# Changing an antibody against ferrous iron transport protein A

The target is archaeal ferrous iron transport protein A: MKKRLYDMEYGEEGIVKSIDPAIMSHVAGMGVRVGKKIKMLTKQPIKGPVVISINRSEISLGKGIAEMIVVEV

The starting antibody Fv has a heavy chain (HC) and a light chain (LC), each numbered sequentially: VH: EVKLEESGGGLVQPGGSMKLSCATSGFTFSKSFMDWVRQSPEKGLEWVAEILTERFDYATYYAESVKGRFTISRDDSKRRVYLQMNTLRAEDTGIYYCTGIPLTEYAKGYWGQGTLVTVSA VL: DVVMTQTPLSLPVSLGNQASISCRSSQSLDDDNGDTLLHWYLQKPGQSPKLLIYKVSERASGVPDRFSGSGSGTDFTLKISRVEAEDLGVYFCSQNMFLPKTFGSGTKLEIK

Here is the predicted structure of the unmutated complex.
Amino acid sequence: MKKRLYDMEYGEEGIVKSIDPAIMSHVAGMGVRVGKKIKMLTKQPIKGPVVISINRSEISLGKGIAEMIVVEV
Amino acid sequence: EVKLEESGGGLVQPGGSMKLSCATSGFTFSKSFMDWVRQSPEKGLEWVAEILTERFDYATYYAESVKGRFTISRDDSKRRVYLQMNTLRAEDTGIYYCTGIPLTEYAKGYWGQGTLVTVSA
Amino acid sequence: DVVMTQTPLSLPVSLGNQASISCRSSQSLDDDNGDTLLHWYLQKPGQSPKLLIYKVSERASGVPDRFSGSGSGTDFTLKISRVEAEDLGVYFCSQNMFLPKTFGSGTKLEIK
């Protein structure tokens, strides 16, 4: 099942399937790349950033960026 | 027809300030990331700054060489992007281009004609 | 920072002949099942750079089919099958995978 990274539930795991080219340069250097396994760690109640784990690191992504990353869960 | 037109360049002394402006038309400005890129004989093309759209809370990004000295901003109602440059140095000399990357068509990177900034005593 | 190295820096060519320009990145621009954001620009004398090729091999609107791009990983090539006078200028490669966005030093195409 594919969904936006922003739409993942707390504790859900997925694999990055696509990253919008417009935001690639803003996430690639943090290790967010197609094919990487991620896990949703925190989710702000409304329109806030999300925190994910990737490559054993915790990374915060704003809502706009997290909406432009597709994951497969 | 896409148009990007930079203005505000000129001669300035080291330590001085200058504000560049870029007027745009012919594309969906409010849904486009906007960048400044500069060109000099010594360093070639050098990315300077980027400002994202309202959807991304107008987040900004800067090259390390200008961080703390330059501020990129935008006015979506006027379809303009700006670059406030403070504490200018000789190495900031170059032609400054405004560029745009529409979110719906990332490959349509548009460039203006450039405005010359000369930092010299 | 990702360093983009172009060769040659100057490329004299006879009209009608093929030209080939190399661009090498200091780290891989590949992304598994994703796009490689490697682009080519042409800056004609007295003009600003204009997009020529995007995502390695896709021609921008209005670019003649004599221009083609190829490559992967760290090695990329722009070819012009039959050079015309209007092709003169400086060619730049760029990468948009990582911040800071970076450009090659340029290859000046000139007529022999």

All structures and binding outcomes here are computed predictions, not measurements.

## LC Asp32 to Leu and LC Asp35 to Tyr

Predicted binding after these CDR-L1 changes is better than that of the starting design, the first baseline. The aspartates only graze target Val34 and Pro21, whereas LC Leu32 packs against Val34 and LC Tyr35 against Pro21. Fuller contact with these nonpolar residues may explain the gain, though neither change is tested alone. Elsewhere, HC Phe33 gains contact with target His26, and LC Asp31 loses its hydrogen bond to the target Val34 backbone. Both changes enter the baseline.

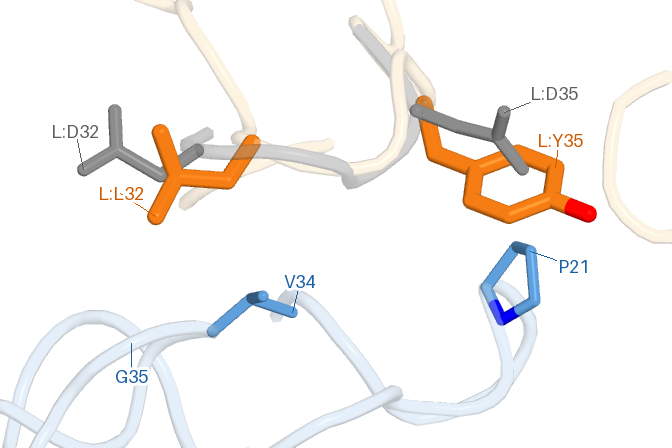
LC Asp32 to Leu and LC Asp35 to Tyr are shown with target Pro21, Val34 and Gly35, with old side chains gray, new ones orange and target residues blue. Here and below, any dashes link polar atoms that lie close in one sampled model; the description keeps to bonds found in a majority of the models.

## HC Phe56 to Val and LC Phe98 to His

Modelled binding under these changes is severely impaired. In the baseline, HC Phe56 in CDR-H2 lies against target Ile23, Gly64, Ile65 and Met68, while LC Phe98 in CDR-L3 covers target Ala28 and Gly29. The mutant cannot be placed reliably on the target, so its contacts are unknown. A smaller valine and a more polar histidine may cover these nonpolar patches poorly. The baseline stays.

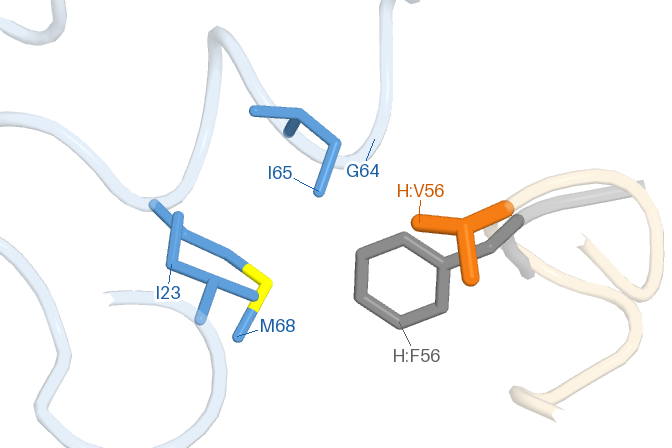
HC Phe56 to Val is shown with target Ile23, Gly64, Ile65 and Met68.

## HC Phe33 to Trp, LC Asp31 to Ser and LC Asn33 to Lys

The model says these changes greatly weaken the interface. Beforehand, HC Phe33 in CDR-H1 rests on target Ala22, Ile23 and His26, and LC Asp31 brushes target Met24 and Val34. LC Asn33 hydrogen-bonds to the target Lys17 backbone and contacts Val34. No trustworthy complex emerges afterward. Tryptophan might crowd the site, or lysine might lose the backbone bond, but the cause is unresolved. None is kept.

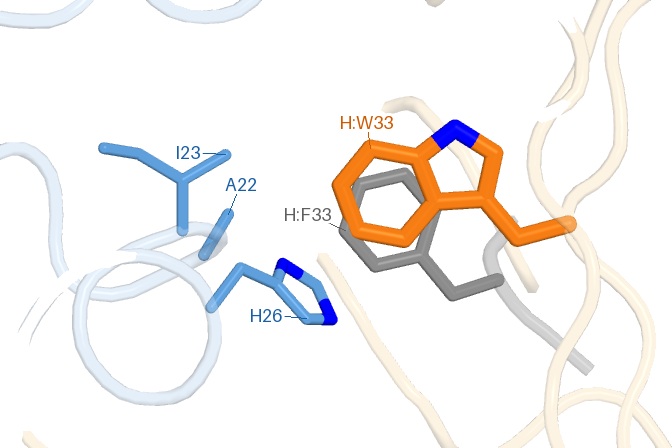
HC Phe33 to Trp is shown with target Ala22, Ile23 and His26.

## HC Phe56 to Val and LC Asn33 to Val

These changes, placed in the baseline, shift predicted binding very unfavorably. The mutant's placement is again uncertain. Valine has less reach than the HC Phe56 ring, and its side chain cannot reproduce the hydrogen bond from LC Asn33 to target Lys17. Either could matter, and both are dropped.

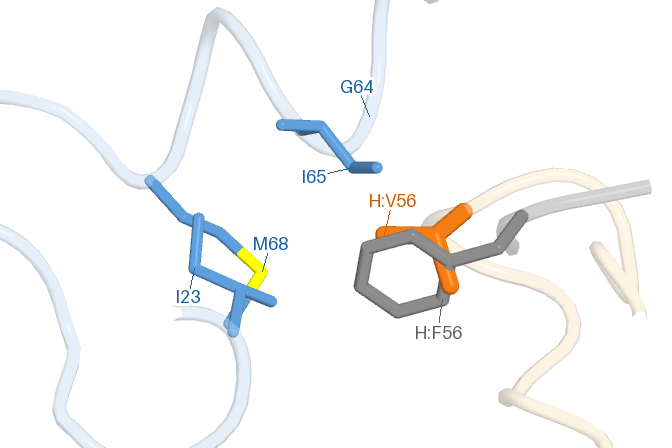
HC Phe56 to Val is shown with target Ile23, Gly64, Ile65 and Met68.

## HC Leu52 to Ala and HC Phe56 to Leu

All told, this CDR-H2 mutant is expected to bind much more weakly. HC Leu52 packs against target His26, but alanine makes no lasting contact. HC Leu56 still meets target Gly64, Ile65 and Met68 but misses Ile23. Both replacements are nonpolar, which suggests that size and shape matter along with hydrophobicity. The baseline is unchanged.

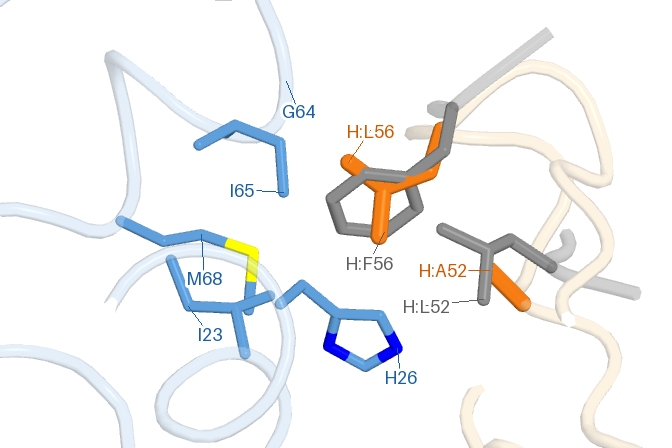
HC Phe56 to Leu and HC Leu52 to Ala are shown with target Ile23, His26, Gly64, Ile65 and Met68.

## LC Leu32 to Val and LC Tyr35 to Glu

Against the baseline, this pair likely ties on predicted binding. LC Val32 keeps the packing on target Val34, and LC Glu35 keeps that on target Pro21. Glutamate is one carbon longer than the original aspartate, so reach may count for more here than an aromatic ring. The baseline retains leucine and tyrosine.

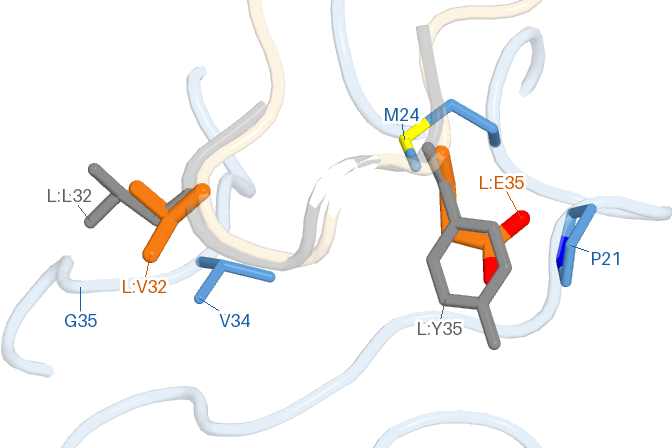
LC Leu32 to Val and LC Tyr35 to Glu are shown with target Pro21, Met24, Val34 and Gly35.

## HC Glu50 to Asn and HC Leu103 to Gly

Computed binding after these changes is worse than that of the baseline. HC Asn50 hydrogen-bonds to target His26 just as glutamate does, while HC Gly103 in CDR-H3 gives up leucine's light touch on target Ala22. A neutral amide may be a weaker partner for histidine, or glycine may loosen the loop. Neither is adopted.

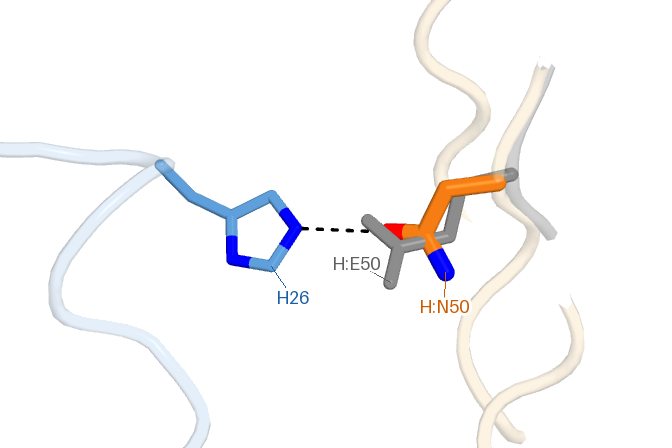
HC Glu50 to Asn is shown with target His26.

## HC Leu52 to Ile and HC Tyr106 to Phe

Predicted binding under these changes is heavily impaired. HC Ile52 only skims target His26, where leucine packs. In CDR-H3, HC Phe106 keeps tyrosine's contact with target Pro21 but loses Ala22. Moving a methyl branch and removing a hydroxyl look conservative, so the size of the loss hints at a close fit at one or both sites. The baseline stands.

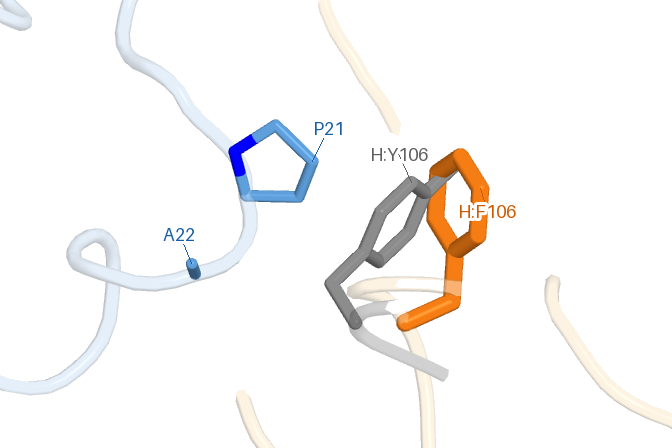
HC Tyr106 to Phe is shown with target Pro21 and Ala22.

## LC Tyr35 to Leu and LC Met97 to Asn

The model says this pair weakens the interface. LC Leu35 still sits against target Pro21. In CDR-L3, LC Asn97 trades methionine's packing on target Met24 for glancing contacts with Met24, Ser25 and Ala28, and LC Leu37 also loses Met24. A polar amide may suit this nonpolar spot poorly, though the leucine could contribute. Both are discarded.

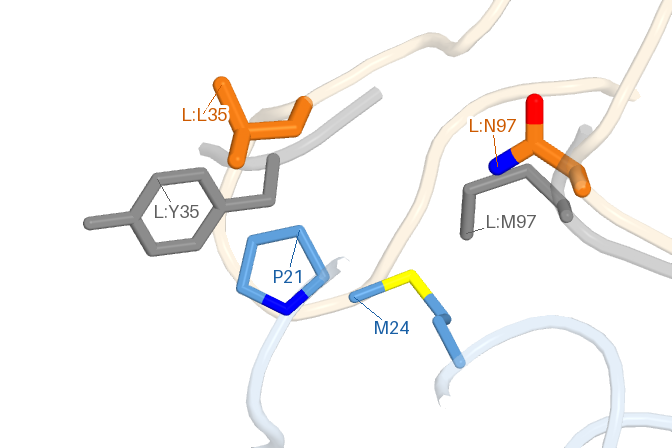
LC Met97 to Asn and LC Tyr35 to Leu are shown with target Pro21 and Met24.

## HC Phe56 to Met, LC Asp31 to Leu and LC Met97 to Gly

Placed in the baseline, these changes move modelled binding sharply for the worse. HC Met56 keeps target Ile23, Gly64 and Met68 but loses Ile65, and HC Arg55 loses Met68. LC Leu31 now packs on target Met24, while LC Gly97 only grazes Met24 and Ser25. LC Asn33 gains a hydrogen bond to the target Ile19 backbone, and LC Leu99 reaches target His26. These gains apparently cannot offset the lost packing, and the baseline remains.

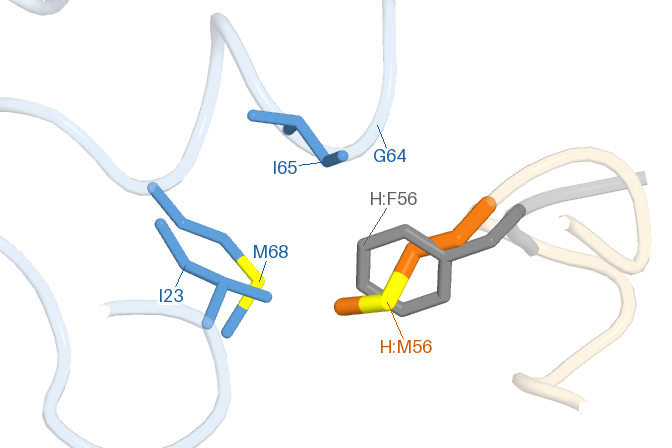
HC Phe56 to Met is shown with target Ile23, Gly64, Ile65 and Met68.

## HC Phe56 to Glu and LC Leu99 to Asn

All told, this mutant is predicted to bind more weakly. HC Glu56 retains only target Gly64, while HC Phe33 and HC Leu52 lose target His26 and HC Arg55 loses Met68. LC Asn99 keeps leucine's contact with target Ser25 and adds hydrogen bonds to Ser25 and His26. Those bonds seem too little to pay for putting a charge on a nonpolar patch. Neither change is carried forward.

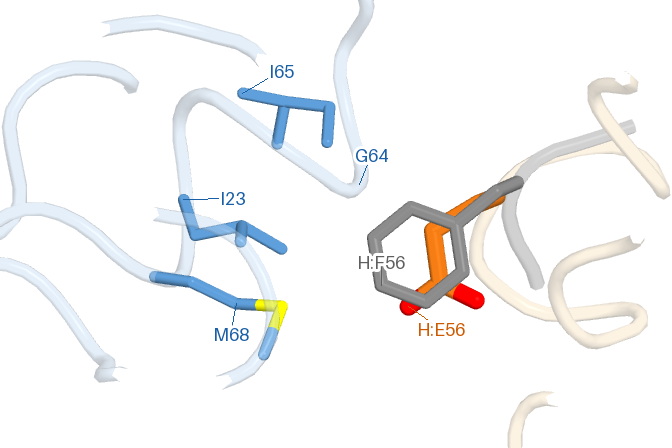
HC Phe56 to Glu is shown with target Ile23, Gly64, Ile65 and Met68.

## LC Asn33 to Gln and LC Asn96 to Arg

Against the baseline, this pair likely wins on predicted binding. LC Gln33 hydrogen-bonds to the backbone of target Ile19 instead of Lys17, and packs on Ser18 and Ile19 as well as Val34. In CDR-L3, LC Arg96 replaces a faint contact with target Ser25 by a hydrogen bond to the target Pro21 backbone. Longer polar side chains may reach the exposed backbone more easily. The pair joins the baseline, with its individual contributions unknown.

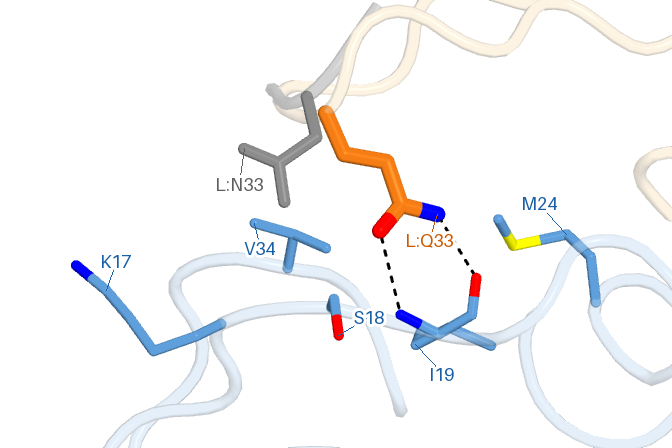
LC Asn33 to Gln is shown with target Lys17, Ser18, Ile19, Met24 and Val34.

## LC Asp30 to Ser, LC Gln33 to Trp and LC Phe98 to Arg

Expected binding after these changes is worse than that of the baseline. LC Ser30 loses the backbone hydrogen bond that aspartate makes with target Arg33. LC Trp33 packs on target Ile19, Met24 and Val34 but lacks glutamine's bond to Ile19. LC Arg98 gives up phenylalanine's contact with target Ala28 and brings a positive charge near target Arg33. Repulsion and lost bonds could both contribute, and the baseline holds.

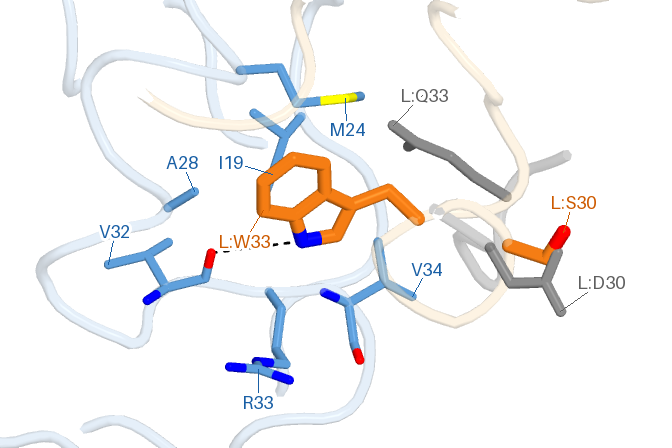
LC Gln33 to Trp and LC Asp30 to Ser are shown with target Ile19, Met24, Ala28, Val32, Arg33 and Val34, with the old binder laid onto the new pose.

## HC Ser32 to Thr, HC Gly109 to Leu and LC Lys101 to Leu

Modelled binding under these changes is improved. Neither HC position, in CDR-H1 and CDR-H3 respectively, contacts the target consistently before or after, and LC Leu101 brushes target Ser25 as lysine does. The hydrogen bond from LC Arg96 moves from the backbone of target Pro21 to Ala22, and LC Leu37 loses target Met24. These contacts do not explain the gain, which might come from altered loop shape. All three changes enter the baseline.

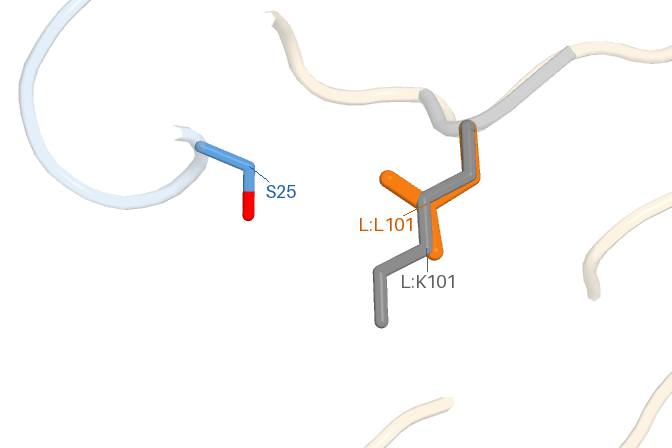
LC Lys101 to Leu is shown with target Ser25.

## LC Asp30 to Glu and LC Met97 to Val

The model says this pair leaves the interface about as strong as before. LC Glu30 preserves the backbone hydrogen bond with target Arg33. LC Val97 only skims target Met24, Ser25, Ala28 and Arg33, but LC Leu37 regains Met24, perhaps making up for methionine's lost packing. The baseline is kept.

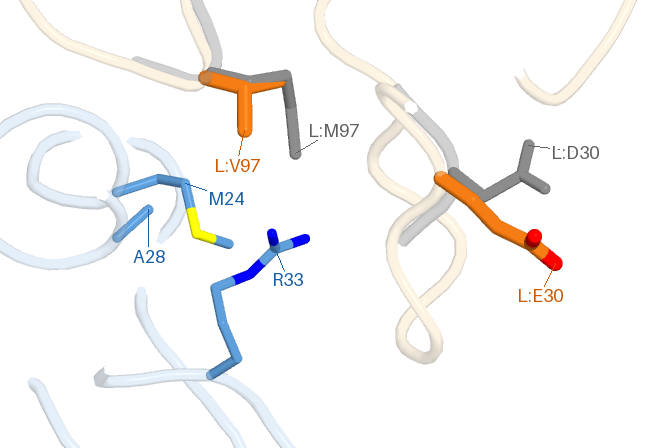
LC Met97 to Val and LC Asp30 to Glu are shown with target Met24, Ala28 and Arg33.

## The resulting design and the target's preferences

The best design carries HC Thr32 and Leu109 with LC Leu32, Gln33, Tyr35, Arg96 and Leu101. It is predicted to bind far better than the start, with a confidently modelled interface.

Its sequence is: VH: EVKLEESGGGLVQPGGSMKLSCATSGFTFSKTFMDWVRQSPEKGLEWVAEILTERFDYATYYAESVKGRFTISRDDSKRRVYLQMNTLRAEDTGIYYCTGIPLTEYAKLYWGQGTLVTVSA VL: DVVMTQTPLSLPVSLGNQASISCRSSQSLDDLQGYTLLHWYLQKPGQSPKLLIYKVSERASGVPDRFSGSGSGTDFTLKISRVEAEDLGVYFCSQRMFLPLTFGSGTKLEIK

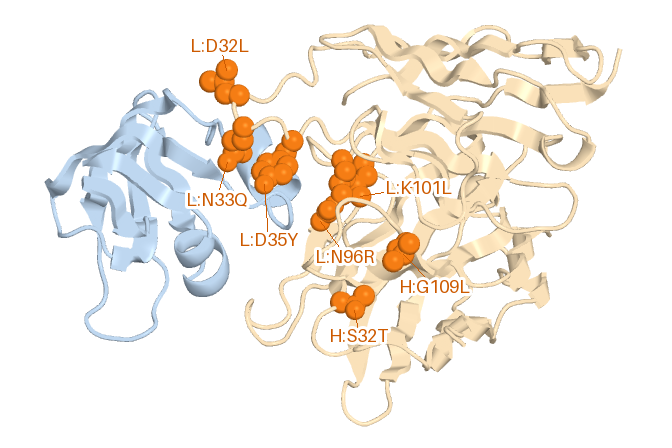
The final complex is shown with the target pale blue, the binder pale orange and side chains that differ from the start as orange spheres.

Since every mutant combines changes, preferences at single positions are inferences. On the heavy chain, the predictions favor keeping the original core. HC Phe56 spreads its ring over target Ile23, Gly64, Ile65 and Met68, and every mutant replacing it fares worse. Target His26 is surrounded by HC Phe33, Leu52 and Tyr61, with a hydrogen bond from HC Glu50. HC Arg55 forms a salt bridge with target Glu67, and HC Tyr106 covers target Pro21.

On the light chain, the predictions favor a nonpolar side chain at LC 32 against target Val34, and one at LC 35 long enough to reach Pro21. LC Gln33 and Arg96 supply long hydrogen-bonding side chains for the target backbone at Ile19 and Ala22, while either acidic residue at LC 30 preserves the bond to Arg33. LC Met97, Phe98 and Leu99 provide nonpolar cover for target Met24, Ala28 and Ser25, with valine apparently tolerated at LC 97.

The predictions argue against shrinking or reshaping HC Leu52 and Phe56, placing positive charge beside target Arg33, and giving up the heavy chain's nonpolar packing for extra hydrogen bonds elsewhere.